Target, immunity protein 22 of a Burkholderiaceae polymorphic toxin system: MGHMHKDLKVSAWIGKFSGAHDLIHYVETGYDPSGNSTNQFWSEIGISWFDDDFREASILSSGNDTLADELQEFSYGETFADELFRRLTQMRQPGMDGLILLYDFDYPNVGGQRLRSRVAFVGTFDYRK

Starting design, a 63-residue minibinder: EPINFIEIAEELRREDRTEEEKREILADVAARAEAAGSVNLELRVEQLRRRVERILAERRARA

The target site combines acidic residues (Glu28, Asp51, Asp53, Glu56), aromatic rings (Phe54, Tyr76, Tyr103) and a helix and strand carrying Ala20, Ile24, Ser58 and Ile59. The binder meets it mainly with helices 1 and 3. All structures and binding effects here are computed predictions, not experimental findings. Each step mutates the working design, the best binder so far.

Q: Asn4, in the binder's opening loop, hydrogen-bonds to target Ser75, and Arg13 in helix 1 forms salt bridges with target Asp51 and Asp53. How do Asn4Asp and Arg13Tyr affect complex formation?

A: It is predicted to be strongly disfavoured. No reliable pose emerges, though added negative charge may suit this acidic site poorly.

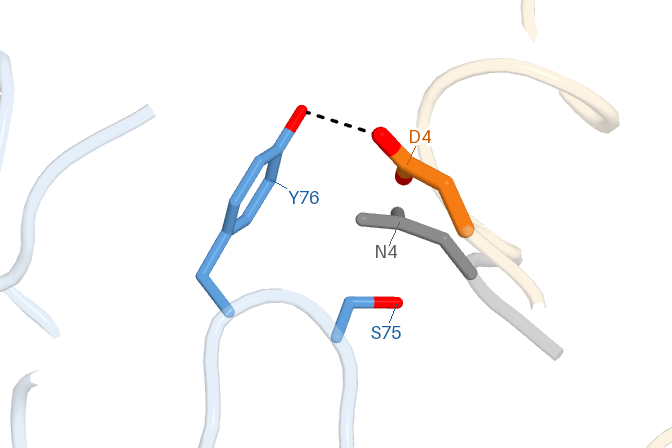
Asn4Asp beside target Ser75 and Tyr76, with the old side chain gray, the new orange and target residues blue. Here and below, any dashes link polar atoms that lie close in one sampled model; a bond that most other predictions lack is treated as absent in the text.

Q: Ala9 in helix 1 touches target Asp53, while Asn40 in helix 3 touches target Ser58 and hydrogen-bonds to the Ile59 backbone. Does Ala9Val with Asn40Met retain, exceed or fall short of the working design's binding?

A: It is predicted to exceed it, and both mutations are kept. Val9 still touches target Asp53. Met40 trades the hydrogen bond for target Ala20 and Ile24, plausibly useful nonpolar packing, though either mutation could be responsible.

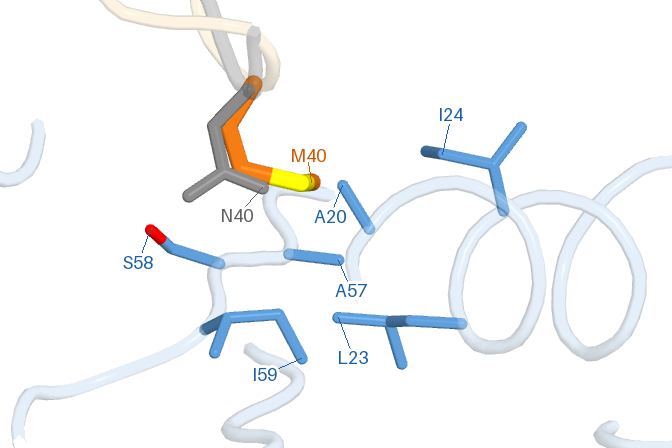
Asn40Met near target Ala20, Ile24 and Ser58.

Q: Met40 rests against target Ala20, Ile24 and Ser58, while Ala57 in binder helix 3 has no stable partner. True or false: Met40Asn with Ala57Arg costs some binding.

A: True, as modelled. Asn40 regains its hydrogen bond and Arg57 finds no lasting contact, so lost nonpolar packing is the likelier cause.

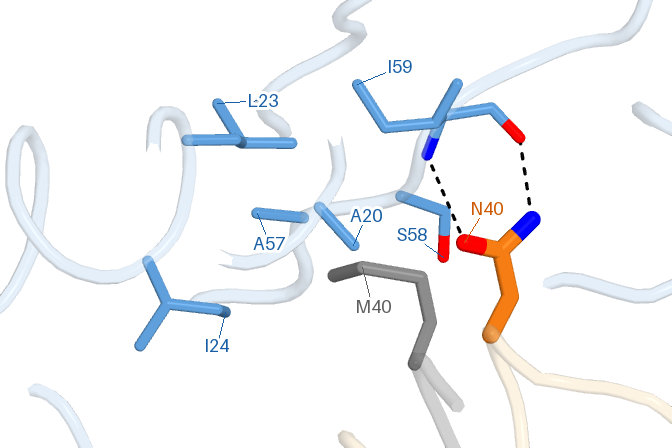
Met40Asn near target Ile24, Ser58 and Ile59.

Q: Ile6 in helix 1 nestles among target Phe54, Glu56, Tyr76 and Tyr103, its backbone hydrogen-bonded to target Ser75. Which way does Ile6Pro move binding?

A: Predicted binding drops sharply. Pro6 loses target Glu56, Tyr103 and the hydrogen bond. Proline's compact ring and missing backbone NH probably both matter.

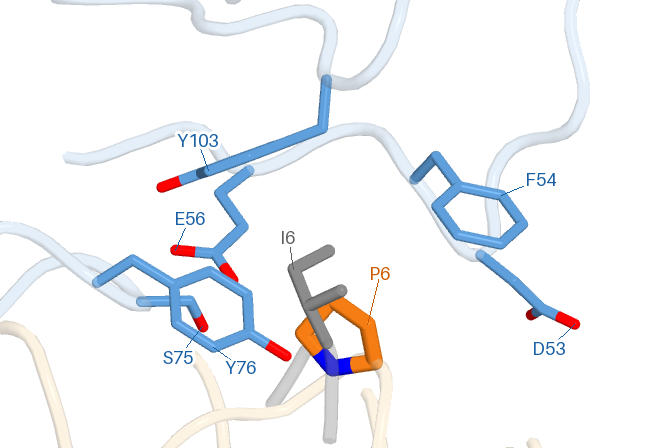
Ile6Pro among target Phe54, Ser75, Tyr76 and Tyr103.

Q: The binder's terminal Glu1 has no regular contact, and Gln47 in helix 3 hydrogen-bonds to the target Asp52 backbone. Do Glu1His and Gln47Ser leave affinity intact?

A: Yes, predicted affinity is about the same, and neither is kept. His1 stays free and Ser47 only grazes target Asp53, suggesting that the hydrogen bond is dispensable in this pose.

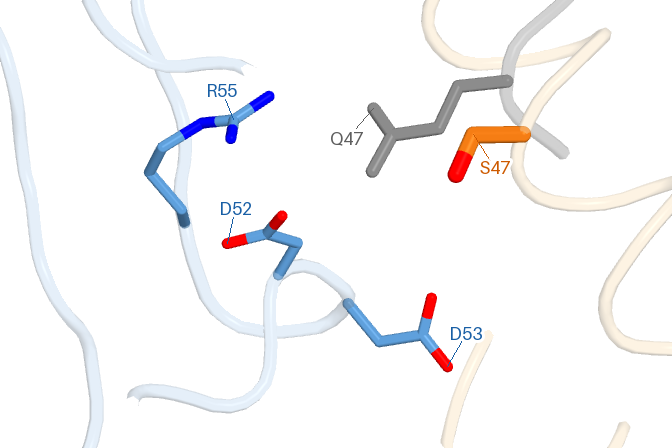
Gln47Ser beside target Asp52, Asp53 and Arg55.

Q: Met40 spans target Ala20, Ile24 and Ser58. Would Met40Thr help or hurt the interaction?

A: It is predicted to hurt. Thr40 reaches only target Ser58. This lone mutation shows that methionine contributes, probably through its nonpolar reach and better fit to a helix.

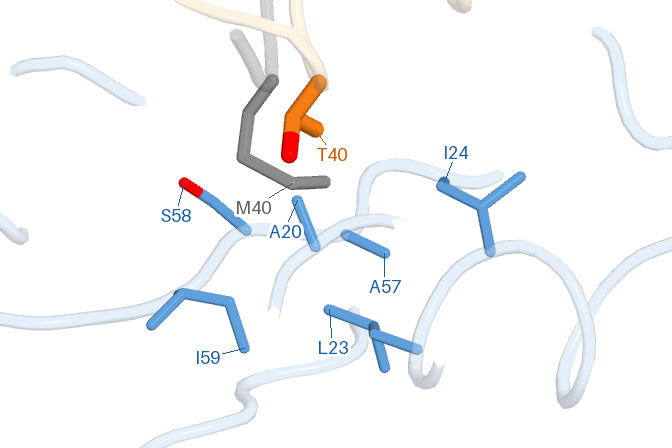
Met40Thr near target Ala20, Ile24 and Ser58.

Q: Arg44 in helix 3 hydrogen-bonds to the backbone of target Asp53 and Arg55. Predict the effect of Arg44Ile on complex formation.

A: Complex formation is predicted to be favoured, and Ile44 joins the working design. It lies against target Ser58 and Phe74, and the pose shifts, bringing binder Phe5 to target Glu56 and binder Glu7 to target Tyr76. Nonpolar burial and the new seating may outweigh the lost hydrogen bonds.

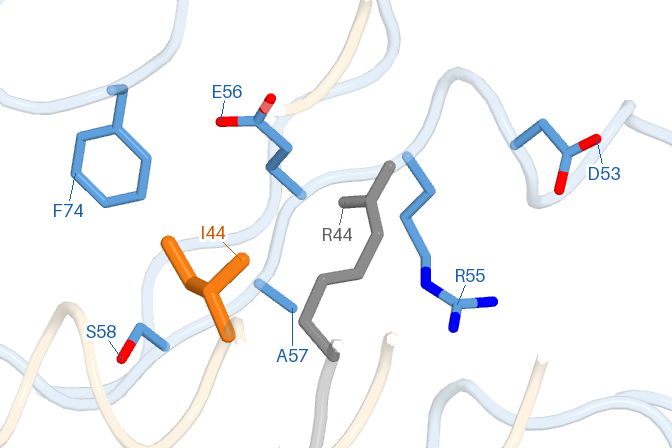
Arg44Ile with target Asp53, Arg55, Ser58 and Phe74.

Q: Arg13 pairs with target Asp51 and Asp53, and Leu41 in helix 3 touches target Glu73. Does Arg13Met with Leu41Phe retain, exceed or fall short of current binding?

A: It is predicted to fall far short. Met13 scarcely reaches target Asp53, Phe41 still touches target Glu73, and binder Glu7 loses its hydrogen bond. Lost salt bridges, the bulkier ring or both could be responsible.

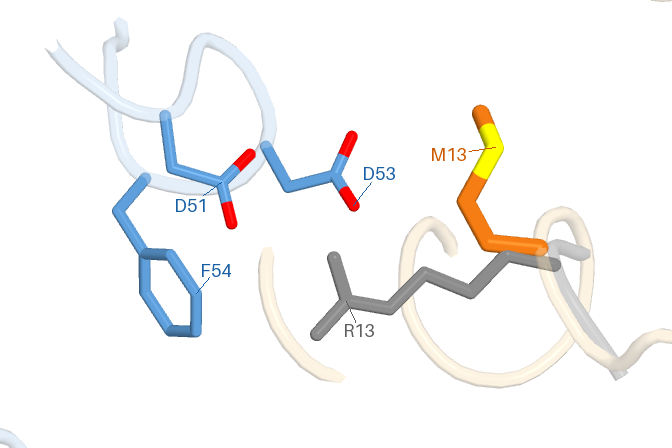
Arg13Met beside target Asp51, Asp53 and Phe54.

Q: Val9 touches target Asp53, and Arg13 bridges target Asp51 and Asp53. True or false: Val9Ala with Arg13Leu costs some binding.

A: False; predicted binding is retained, though the working design stays unchanged. Ala9 and Leu13 both contact target Asp53. The salt bridges appear replaceable, perhaps when packing remains, so their loss alone may not explain the previous step.

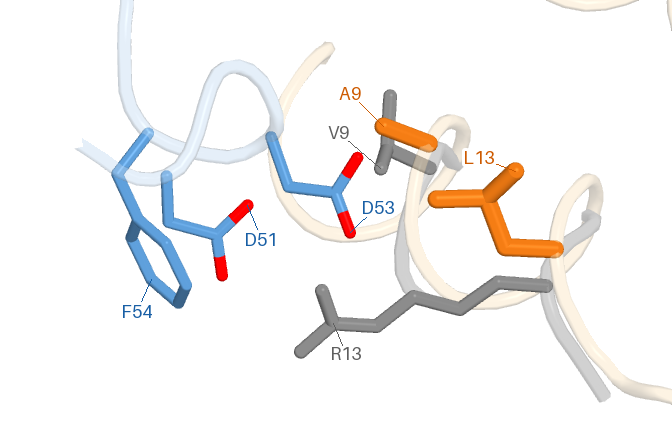
Arg13Leu and Val9Ala beside target Asp51, Asp53 and Phe54.

Q: Pro2 in the opening loop now has no stable contact, and Glu10 in helix 1 grazes target Phe54. In which direction do Pro2Lys and Glu10Ile move binding?

A: Upward: predicted binding improves, and both are carried forward. Lys2 merely brushes target Gln72 and Glu73, and Ile10 target Phe54. These contacts do not explain the gain, though a more positive binder may suit the acidic surface.

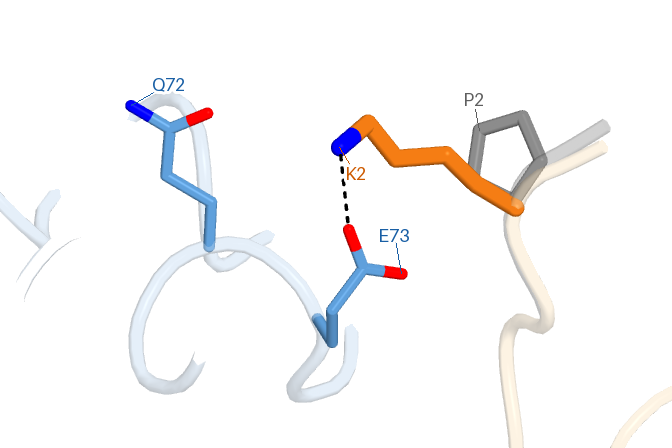
Pro2Lys near target Gln72 and Glu73.

Q: Ile6 holds the target's aromatic cluster and Ser75, while Leu43 in helix 3 covers target Ala20, Ile24, Ser58 and Ile59. Do Ile6Pro and Leu43Gly leave affinity intact?

A: No, computed affinity falls steeply. Pro6 keeps only target Phe54, and Gly43 hardly meets target Ser58. Each contacting helix apparently loses a hydrophobic anchor.

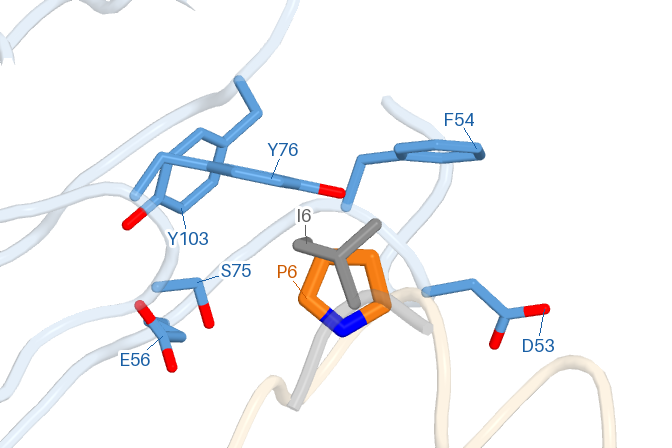
Ile6Pro with target Phe54, Ser75, Tyr76 and Tyr103.

Q: Arg13 pairs with target Asp51 and Asp53, while Gln47 now touches target Ile24 and hydrogen-bonds to the target Ala57 backbone. Would Arg13Glu with Gln47Arg help or hurt?

A: The pair is expected to hurt. The pose shifts and Glu13 disengages. Arg47 forms salt bridges with target Glu28 and Asp53 but sits near target Arg55. Repulsion at either position may outweigh the new pairings.

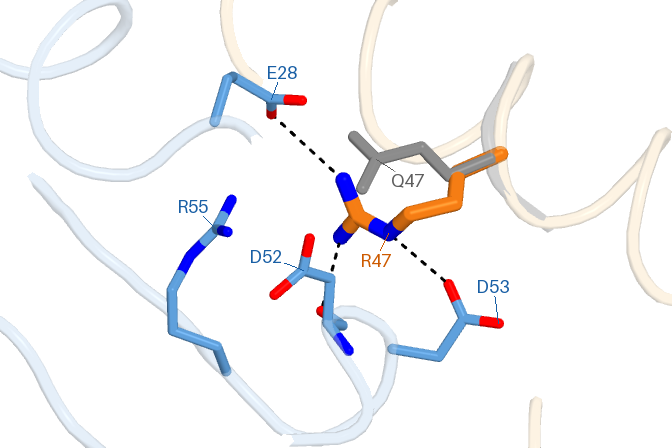
Gln47Arg near target Glu28, Asp53 and Arg55, with the old binder laid onto the new pose.

Q: Leu43 sits against target Ala20, Ile24, Ser58 and Ile59. Predict the effect of Leu43Met on complex formation.

A: It is predicted to be disfavoured. Met43 keeps those partners and adds target Leu23, while binder Arg13 loses its bridge to target Asp51. The local contacts do not explain the decline; branched, less flexible leucine may simply fit better.

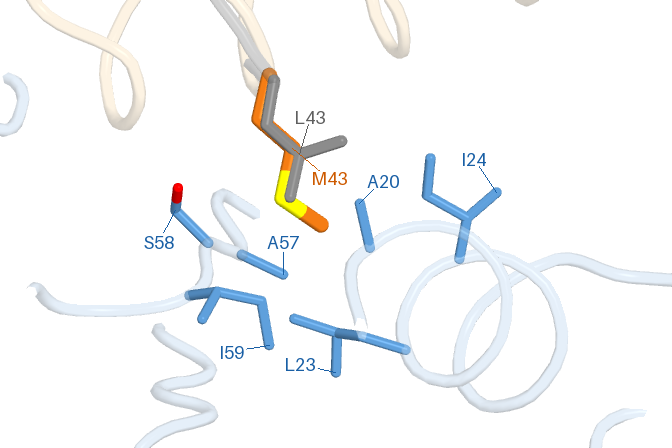
Leu43Met among target Ala20, Leu23, Ile24 and Ile59.

Q: Asp28 in binder helix 2 has no stable target partner. Met40 now contacts target Ser58, Glu70 and Phe74, with a backbone hydrogen bond to the serine. Does Asp28Glu with Met40Asn retain, exceed or fall short of current binding?

A: Modelled binding falls short. Binder Glu28 stays unengaged, while Asn40 hydrogen-bonds to target Ser58 and Glu73 and touches Phe74. Binder Leu43 and Ile44 lose some packing, for which polar bonds seem a poor exchange.

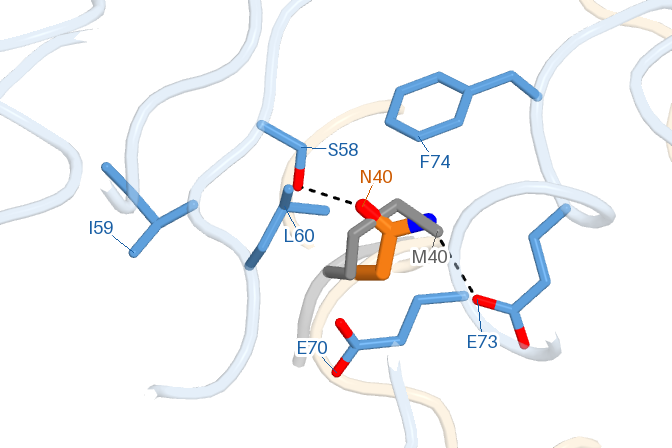
Met40Asn near target Ser58, Glu70, Glu73 and Phe74.

Q: Leu43 covers the patch around target Ile24, a residue that Glu46 in helix 3 only brushes. True or false: Leu43Gly with Glu46Asp costs some binding.

A: True, predicted binding weakens. Gly43 just grazes target Ser58, and Asp46 holds no contact. Lost leucine packing and glycine's tendency to loosen helices are likely causes.

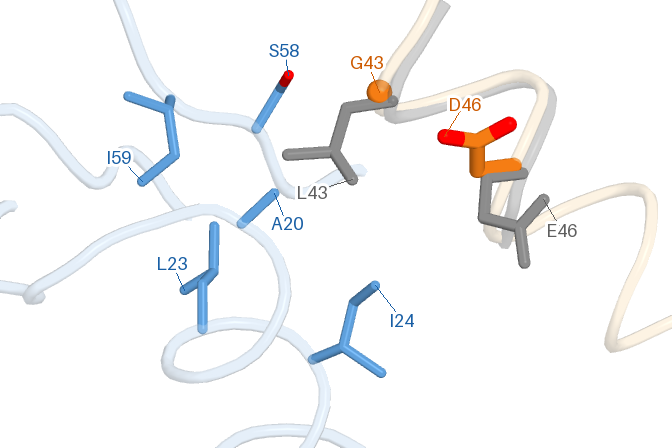
Leu43Gly and Glu46Asp near target Ala20, Ile24 and Ser58.

Q: Lys2 lightly touches target Gln72 and Glu73. Which way, if any, does Lys2Pro move binding?

A: No clear change is predicted, and Lys2 stays. Pro2 makes no lasting contact. Since lysine seems dispensable, the earlier paired gain probably owes more to Glu10Ile.

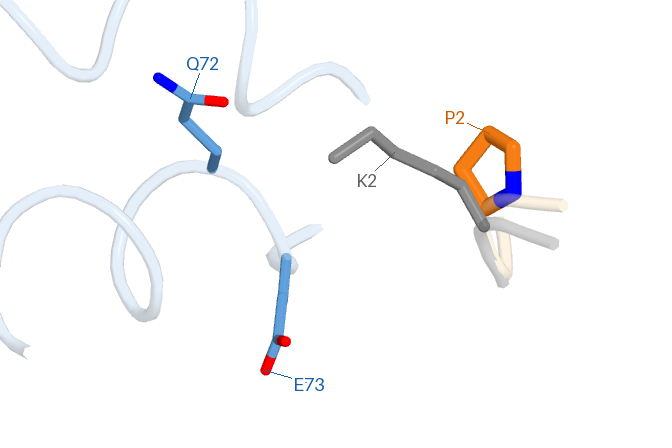
Lys2Pro beside target Gln72 and Glu73.

Q: Met40 lies against target Ser58, Glu70 and Phe74. Does Met40Trp leave affinity intact?

A: No, predicted affinity drops greatly. Trp40 keeps the backbone hydrogen bond and meets target Glu73 and Phe74, but binder Ile44 loses target Phe74 and binder Arg54 its salt bridge to target Glu28. The large ring may unseat helix 3.

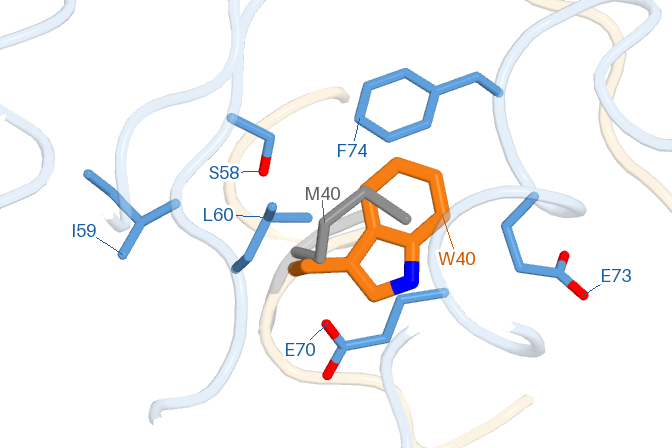
Met40Trp among target Ser58, Glu70, Glu73 and Phe74.

The best design, predicted to bind far better than the start, carries Pro2Lys, Ala9Val, Glu10Ile, Asn40Met and Arg44Ile: EKINFIEIVIELRREDRTEEEKREILADVAARAEAAGSVMLELIVEQLRRRVERILAERRARA

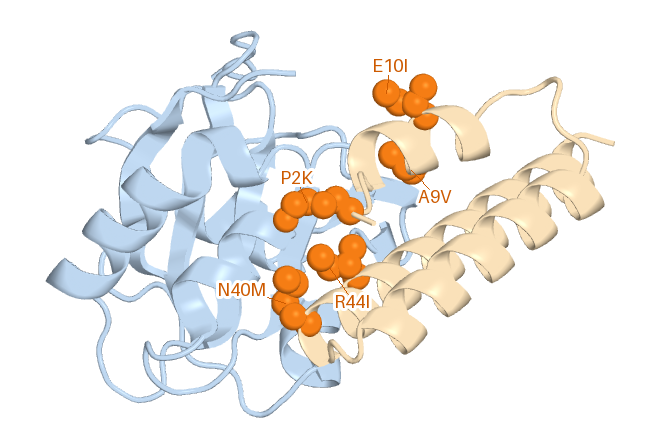
The final complex, with the target pale blue, the binder pale orange and side chains that differ from the start as orange spheres.

Against this target, the predictions favour hydrophobic anchors on two helices. In helix 1, Ile6 fits against target Phe54, Tyr76 and Tyr103 and offers a backbone hydrogen bond to target Ser75. In helix 3, flexible Met40 and branched Ile44 cover target Ser58 and Phe74, while Leu43 fits target Ala20, Ile24 and Ile59.

Around these anchors, positive or neutral side chains seem preferred. Binder Arg13 and Arg51 pair with target Asp53, and binder Arg50 and Arg54 with target Glu28. Leucine is tolerated at binder position 13 alongside Ala9, and isoleucine appears better than glutamate at 10.

The predictions argue against proline at binder position 6, short polar residues or tryptophan at 40, and methionine at 43. Glycine at 43 and acidic residues at 4 or 13 also look unfavourable, though that evidence comes only from paired mutations.